# Nanobody edits against a four helix bundle protein

The target is a four helix bundle protein from Bacteroidota.

Target sequence: MENTGNRIVDISFEFALNVIKFTEMLEDQRIYRLADQLWRSGTSIGANIEEAQCAETRLDFIHKLKIAAKECEETSYWLKICRRHERYPFDESLWQQNEEIKRILSAIIGTSRRRLNNRNRKQ

Starting nanobody, numbered sequentially along the chain: EVQLVESGGGLVQPGRSLTLSCAASGFTFSTSQMGWYRQAPGKQRELVAAIRHEVTLYADSVKGRFTISRDNAKNSIYLQMNSLRPEDTALYYCAAIIYGQPFSYWGQGTQVTVSS

Folding the sequences together gives this model.
Amino acid sequence: MENTGNRIVDISFEFALNVIKFTEMLEDQRIYRLADQLWRSGTSIGANIEEAQCAETRLDFIHKLKIAAKECEETSYWLKICRRHERYPFDESLWQQNEEIKRILSAIIGTSRRRLNNRNRKQ
Amino acid sequence: EVQLVESGGGLVQPGRSLTLSCAASGFTFSTSQMGWYRQAPGKQRELVAAIRHEVTLYADSVKGRFTISRDNAKNSIYLQMNSLRPEDTALYYCAAIIYGQPFSYWGQGTQVTVSS
């Protein structure tokens, strides 16, 4: 396990690996189209969080994290299809991990926006 | 009222076997996805095995050693765990995903400890 000391980076990387494993299970059951969509959205979360670590401005940082948050919502959509479909497998631990990432991203974005707004409120 | 009651956990030596059971009630069992998840100390809960109708899924770490089965007449699932290893030590949970519902249901868990 890679441990960078940055919680959101670490958990989103682990989540990406878990998504890959689950989509391989879907492919074993010949559920290719959903697997492709879930793979792409689920691994994009961590990729965008990594890009945010290299942001040059607070606004760029917020933008990258908002892209990651949108990917979490898309990932939720594909997972909900797995849960509700009569034949598709569903992994509850994967659902809980995505929900946790959403909550952490929301908190970070909120804090960063307050800091940006406070700076823009010149005396 | 949905109930899931796990049993069969215990302390065993490496290389031995255990069978876990989960008795279910309060929902239509035959159409639900049933599964086993485990959580070791300091780790996230992970899928071990799941079954829906006749389709089974296994985590790579347990393939060839663990077998999930389902008995619709007894509203139960089982996990046969062979060739147990110390890394299989965890709290094992039964889970149900009921068709048409947006929530998963969990049992209380049964402890499996594999130690010399």

Every structure and outcome here is a computed prediction, and none has been confirmed by experiment.

## S104A

The binder's Ser104, in CDR3, becomes alanine. Its contacts are unknown because the starting design has no reliable placement on the target. Is S104A a predicted gain, loss or wash?

A loss, so the starting design stays. The mutant cannot be placed reliably either, leaving no contacts to explain the result.

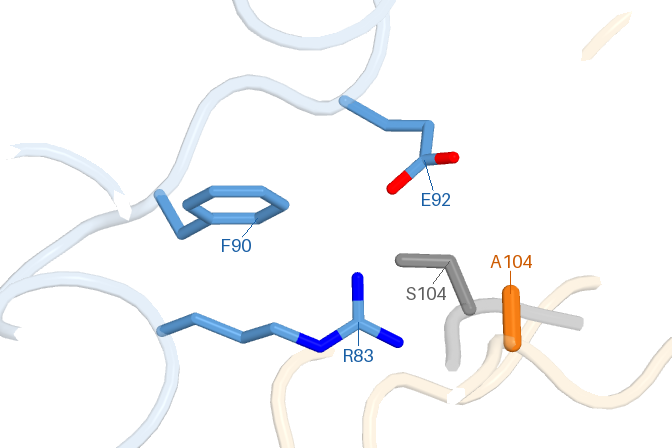
S104A with target Arg83, Phe90 and Glu92, showing the old side chain in gray, the new one in orange and target residues in blue. Dashes in these pictures mark polar contacts in a single prediction; only those that persist from model to model count as bonds in the text.

## Q33Y + R52N + S104R

The binder's Gln33 in CDR1 becomes tyrosine, Arg52 in CDR2 asparagine, and Ser104 arginine. None has known contacts. Would these edits be expected to make binding worse or better?

Worse. The binding geometry remains uncertain, and no single edit can be blamed.

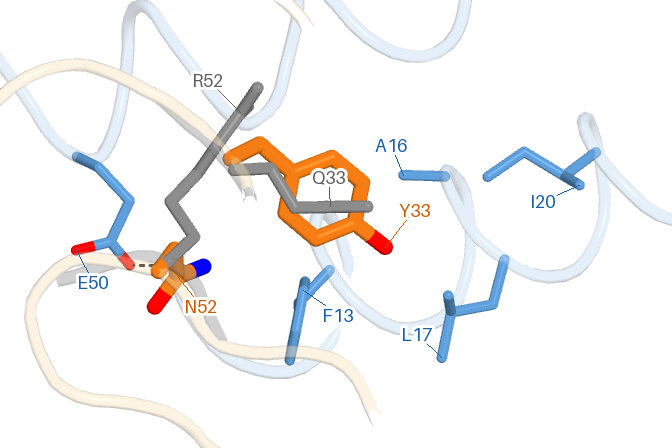
R52N and Q33Y with target Phe13, Leu17, Ile20 and Glu50, the old binder overlaid on the new pose.

## R52K + L57I

In the binder's CDR2, Arg52 becomes lysine and Leu57 isoleucine, again with no established contacts beforehand. Does this pair strengthen the predicted hold on the target?

Yes, greatly, and this mutant becomes the best design so far. In a now well-defined pose, Lys52 hydrogen-bonds to the backbone of target His85, Glu86 and Tyr88 and lies against Arg87, Tyr88 and Pro89. Ile57 rests on target Met25 and Asp91. Lysine's compact charged tip plausibly suits the carbonyl oxygens of this target loop, though the two edits' contributions cannot be separated.

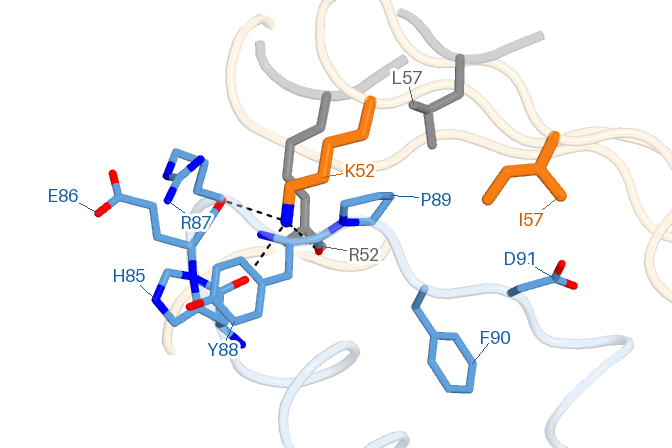
R52K and L57I with the target loop from His85 to Asp91.

## Y99H

The binder's Tyr99, in CDR3, leans on target His85 and Glu86. Does histidine here favour or disfavour predicted binding?

It favours binding and is carried forward. His99 only grazes target Arg84, and the pose shifts. The binder's framework Tyr37 trades packing against target Glu92 for hydrogen bonds to Asp91 and the Glu92 backbone, while Gln33 meets target Pro89. Binder Leu47 leaves target Glu92, and Lys52 loses its bond to target Glu86. The benefit may come from this reseating more than from histidine's own contact.

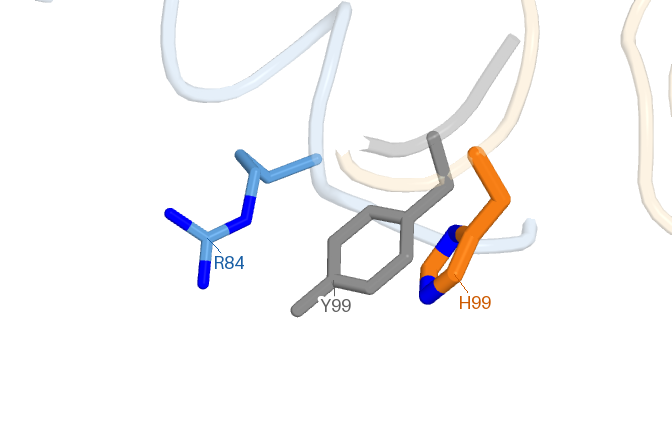
Y99H with target Arg84, the old binder overlaid on the new pose.

## Q101D

The binder's Gln101, in CDR3, hydrogen-bonds through its backbone to target Arg83. Is aspartate here a computed gain, loss or wash?

A wash, and the mutant is set aside. Asp101 keeps the bond, and the backbone of binder Phe103 adds another to the same arginine. A contact made through the main chain probably depends little on this side chain.

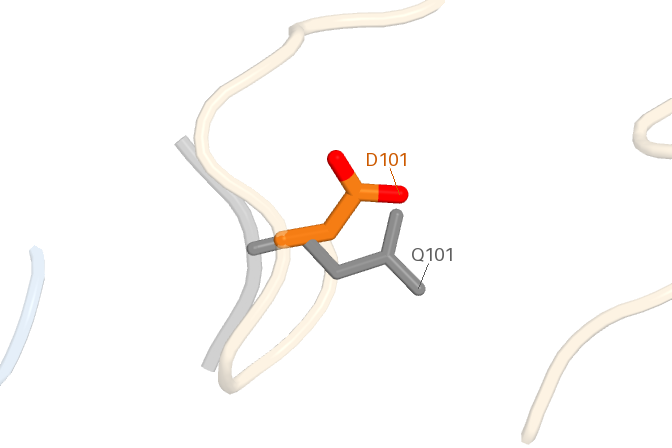
Q101D, with no target residue near enough to be drawn.

## I97A

The binder's Ile97, in CDR3, sits against target Phe90. Would trimming it to alanine make modelled binding worse or better?

Far worse, and the binder no longer has a dependable pose. Alanine is probably too short to cover the aromatic ring, which suggests that this hydrophobic contact anchors the interface.

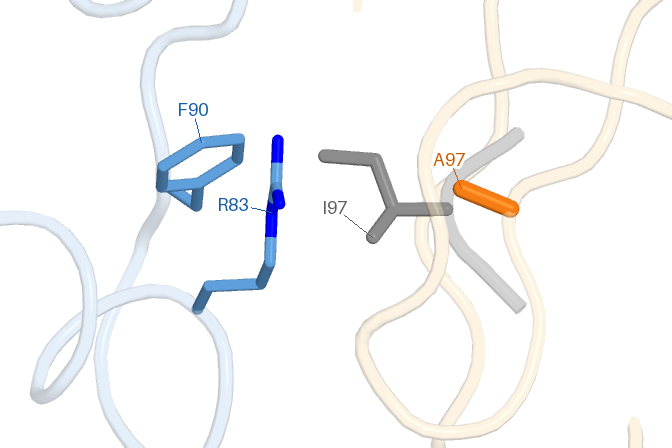
I97A with target Arg83 and Phe90.

## Q33I + P102Y

The binder's Gln33, which contacts target Pro89 and Phe90 and hydrogen-bonds to the Phe90 backbone, becomes isoleucine. Pro102 in CDR3, whose backbone bonds to target Arg83, becomes tyrosine. Do these edits tighten the predicted grip?

No, it gets much weaker. Ile33 touches only target Phe90, without the hydrogen bond, while Tyr102 keeps its backbone bond. Framework contacts also rearrange, with Leu47 leaving target Phe22. Losing glutamine's amide or proline's rigidity could each be responsible.

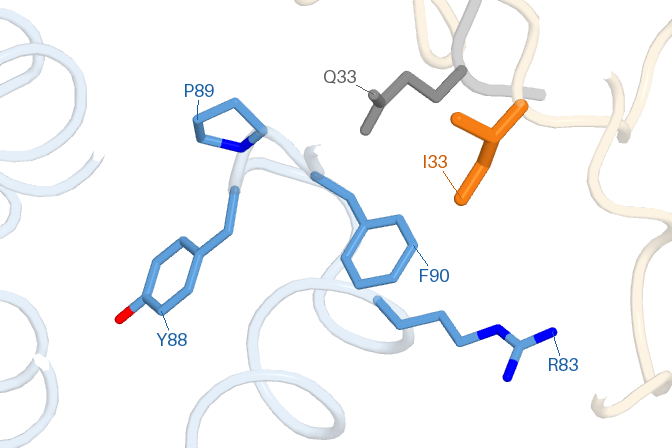
Q33I with target Arg83, Tyr88, Pro89 and Phe90.

## Q33Y + T56Y + I97V

Tyrosines replace the binder's Gln33, beside target Pro89 and Phe90, and Thr56 in CDR2, whose backbone bonds to target Gln29. Ile97, also against target Phe90, becomes valine. Is this set expected to favour or disfavour binding?

It strongly disfavours binding. Tyr33 retains both packing and bonding to target Phe90 but loses Pro89, Tyr56 has no lasting contact, and Val97 touches target Arg83 instead of Phe90. Binder Tyr37 also loses its bond to target Asp91. Poorer coverage of the Pro89 and Phe90 patch may contribute, but no edit is isolated.

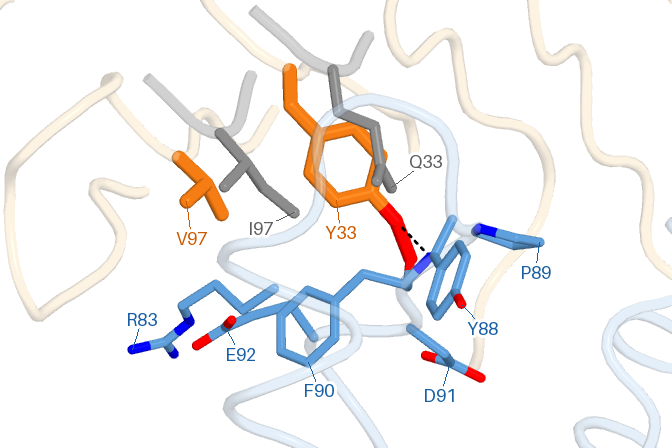
Q33Y and I97V with target Arg83 and Tyr88 through Glu92.

## S104T

In the best design so far, Ser104 touches and hydrogen-bonds to target Glu92. Is threonine, one methyl group larger, a predicted gain, loss or wash?

A loss. Thr104 bonds to target Arg83 instead, and the pose shifts. Binder Lys52 gains loop contacts, but Tyr37 loses its hydrogen bonds to target Asp91 and Glu92. The extra methyl may keep the hydroxyl from sitting as serine's does.

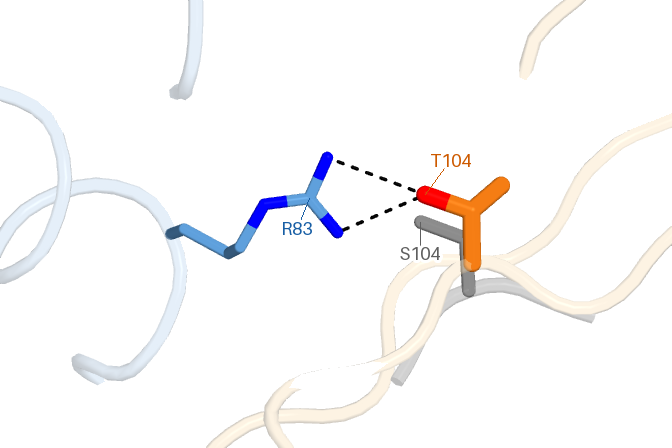
S104T with target Arg83, the old binder overlaid on the new pose.

## K52Q + S104Y

The binder's Lys52, now bonded to the backbone of target Cys82, Arg83, His85 and Tyr88, becomes glutamine. Ser104, the partner of target Glu92, becomes tyrosine. Would computed binding be worse or better?

Much worse, with no trustworthy placement. Neutral glutamine probably cannot engage the loop's carbonyls as lysine does, and tyrosine's bulk may add to the cost.

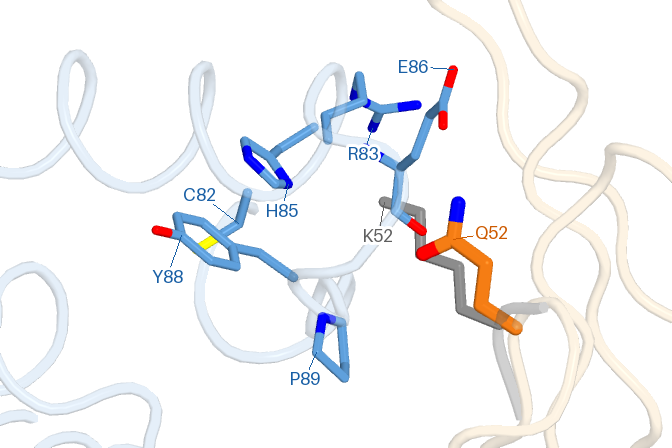
K52Q with target Cys82, Arg83, His85 and Tyr88, the mutant overlaid on the earlier pose.

## Q33R + H53R

Arginines replace the binder's Gln33, against target Pro89 and Phe90, and His53 in CDR2, against target Glu86. Do they strengthen the modelled hold?

No, it weakens sharply, and the pose becomes uncertain. Arginine might look like a natural partner for target Glu86, but any attraction fails to carry this pair. One possibility is that a long, charged side chain at position 33 fits poorly against the nonpolar patch.

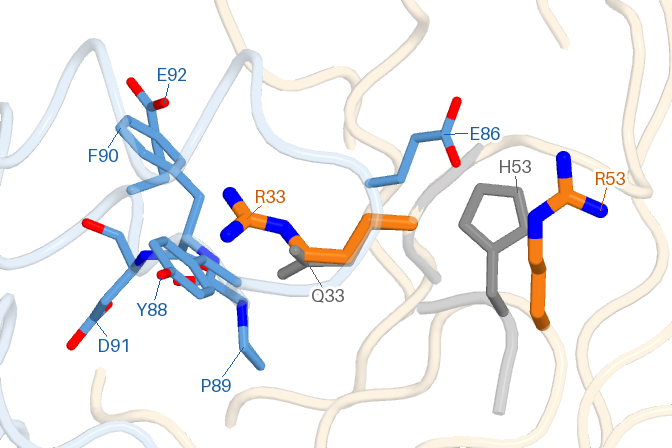
Q33R and H53R with target Glu86, Pro89 and Phe90, the mutant overlaid on the earlier pose.

## K52Q + T56Y

The binder's Lys52, which holds the target loop's backbone, becomes glutamine, and Thr56, bonded to target Gln29, becomes tyrosine. Does this pairing favour or disfavour predicted binding?

It heavily disfavours binding, and no convincing pose emerges. Both mutants carrying K52Q end this way, which points to the lysine's importance, although neither tests that edit alone.

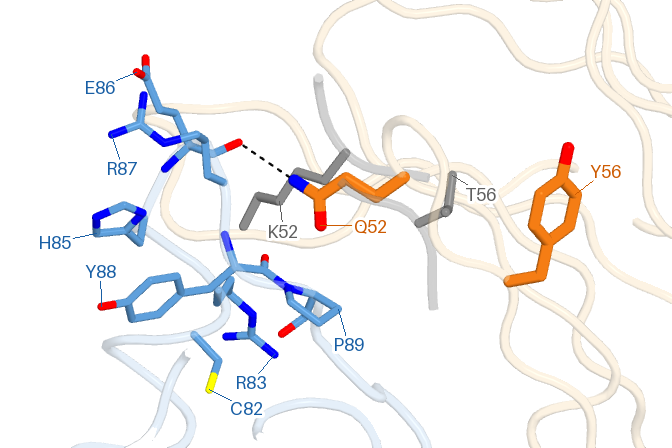
K52Q and T56Y with target Cys82, Arg83 and His85 through Pro89.

## V55L + Y58W + A59N

In the binder's CDR2, Val55 nestles against target Gln29, Arg87 and Pro89, while Tyr58 and Ala59 just brush target Met25. They become leucine, tryptophan and asparagine, respectively. Is the expected result a gain, loss or wash?

A loss. Leu55 keeps the same partners, Trp58 settles on target Met25, and Asn59 makes no consistent contact. Some contacts appear elsewhere, but binder Lys52 loses its bond to target Arg83, Arg45 its bond to target Ser93, and Leu47 its contact with target Phe22. These losses may outweigh the added packing.

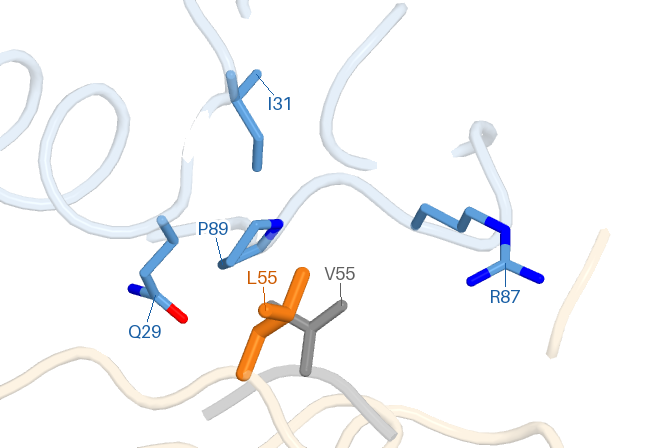
V55L with target Gln29, Ile31, Arg87 and Pro89.

## S104F

Phenylalanine replaces the binder's Ser104, which hydrogen-bonds to target Glu92. Would that make predicted binding worse or better?

Worse. Phe104 lies against target Phe90 and Glu92, but serine's hydrogen bond is gone, as is the backbone bond from binder Gln101 to target Arg83. Extra nonpolar surface seems a poor exchange for a small polar residue here.

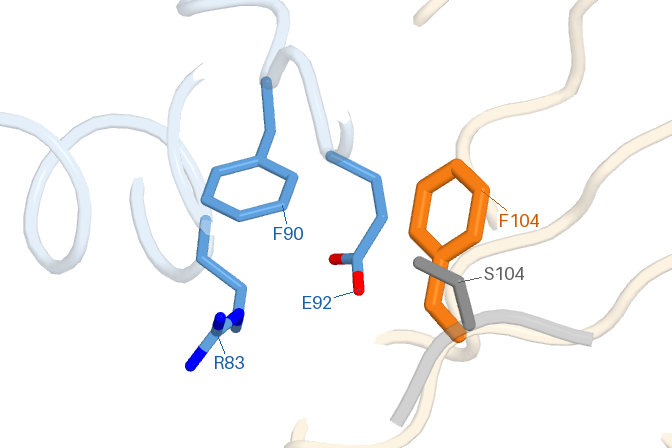
S104F with target Arg83, Phe90 and Glu92.

## E54G + V55H + S104D

The binder's Glu54, a CDR2 residue with no stable contact, becomes glycine. Val55, against target Gln29, Arg87 and Pro89, becomes histidine, and Ser104, bonded to target Glu92, becomes aspartate. Does the computed hold get stronger?

No, it gets far weaker, and the binder cannot be placed with confidence. Asp104 could repel target Glu92, though a polar residue at 55 or a more flexible CDR2 could also be at fault.

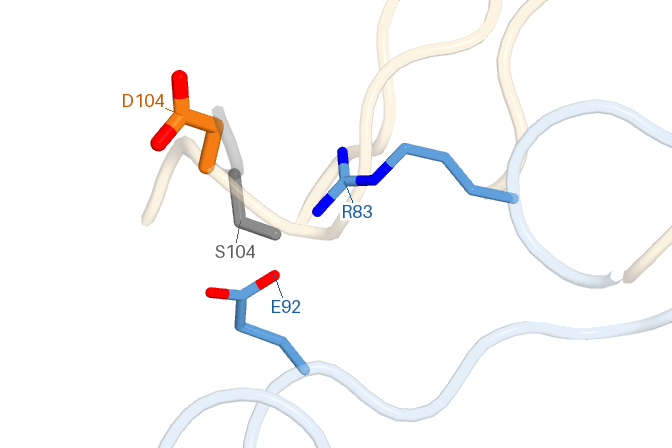
S104D with target Arg83 and Glu92, the mutant overlaid on the earlier pose.

## H53E + Q101D + F103V

The binder's His53, against target Glu86, becomes glutamate. In CDR3, Gln101, backbone-bonded to target Arg83, becomes aspartate, and Phe103, which only skims that arginine, becomes valine. Do these edits favour or disfavour modelled binding?

They favour it, and all three are kept. Target Arg83 now bonds to the backbones of binder Asp101 and Val103, and also to Ser104. That fuller network may explain the gain, though Q101D alone makes little difference. Glu53 rests against target Glu86 despite their like charges, a contact that offers no obvious explanation.

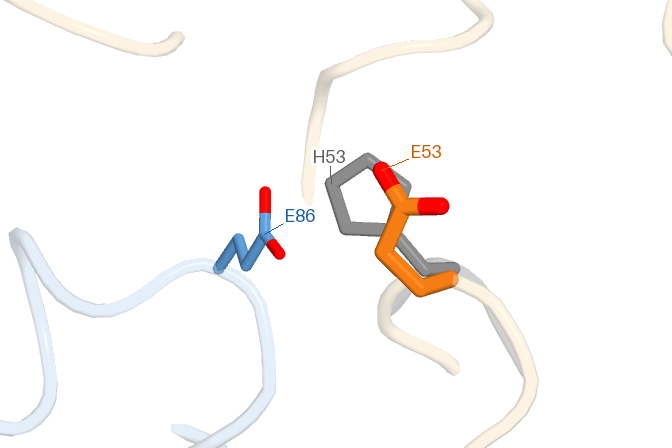
H53E with target Glu86.

## What does this target want from a binder?

The best design overall carries R52K + H53E + L57I + Y99H + Q101D + F103V and is predicted to bind far better than the start.

Its sequence: EVQLVESGGGLVQPGRSLTLSCAASGFTFSTSQMGWYRQAPGKQRELVAAIKEEVTIYADSVKGRFTISRDNAKNSIYLQMNSLRPEDTALYYCAAIIHGDPVSYWGQGTQVTVSS

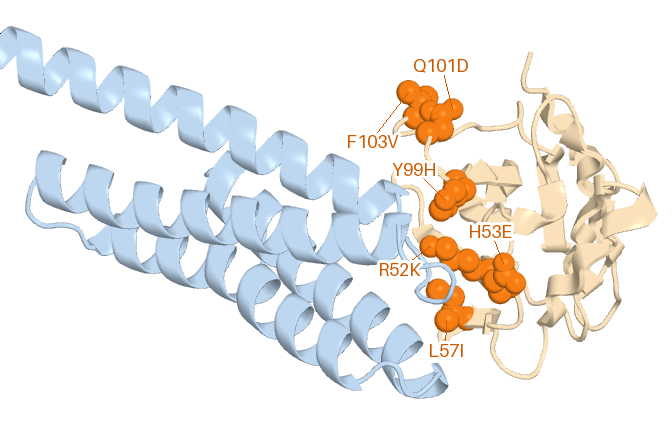
The whole final complex, with the target in pale blue, the binder in pale orange and side chains that differ from the start as orange spheres.

The predictions favour a binder that grips the target from Cys82 to Glu92, largely along a loop. Lysine at binder position 52 bonds to that stretch's backbone, isoleucine at 97 supplies hydrophobic bulk against target Phe90, and glutamine at 33 combines packing with a hydrogen bond to the Phe90 backbone. Position 104 does best as a small, polar serine reaching target Arg83 and Glu92.

Around this core, binder positions 101 to 103 hold target Arg83 through their backbone, and Tyr37 bonds to target Asp91 and Glu92. The binder's branched, nonpolar Val55 and Ile57 cover target Pro89 and the neighbouring helix. Histidine is preferred to tyrosine at 99, perhaps for how it lets the binder sit.

The predictions argue most directly against alanine at 97 and against alanine, threonine or phenylalanine at 104. Replacing Lys52 or Gln33, or putting tyrosine at 56, also looks costly, although that evidence comes only from combined edits.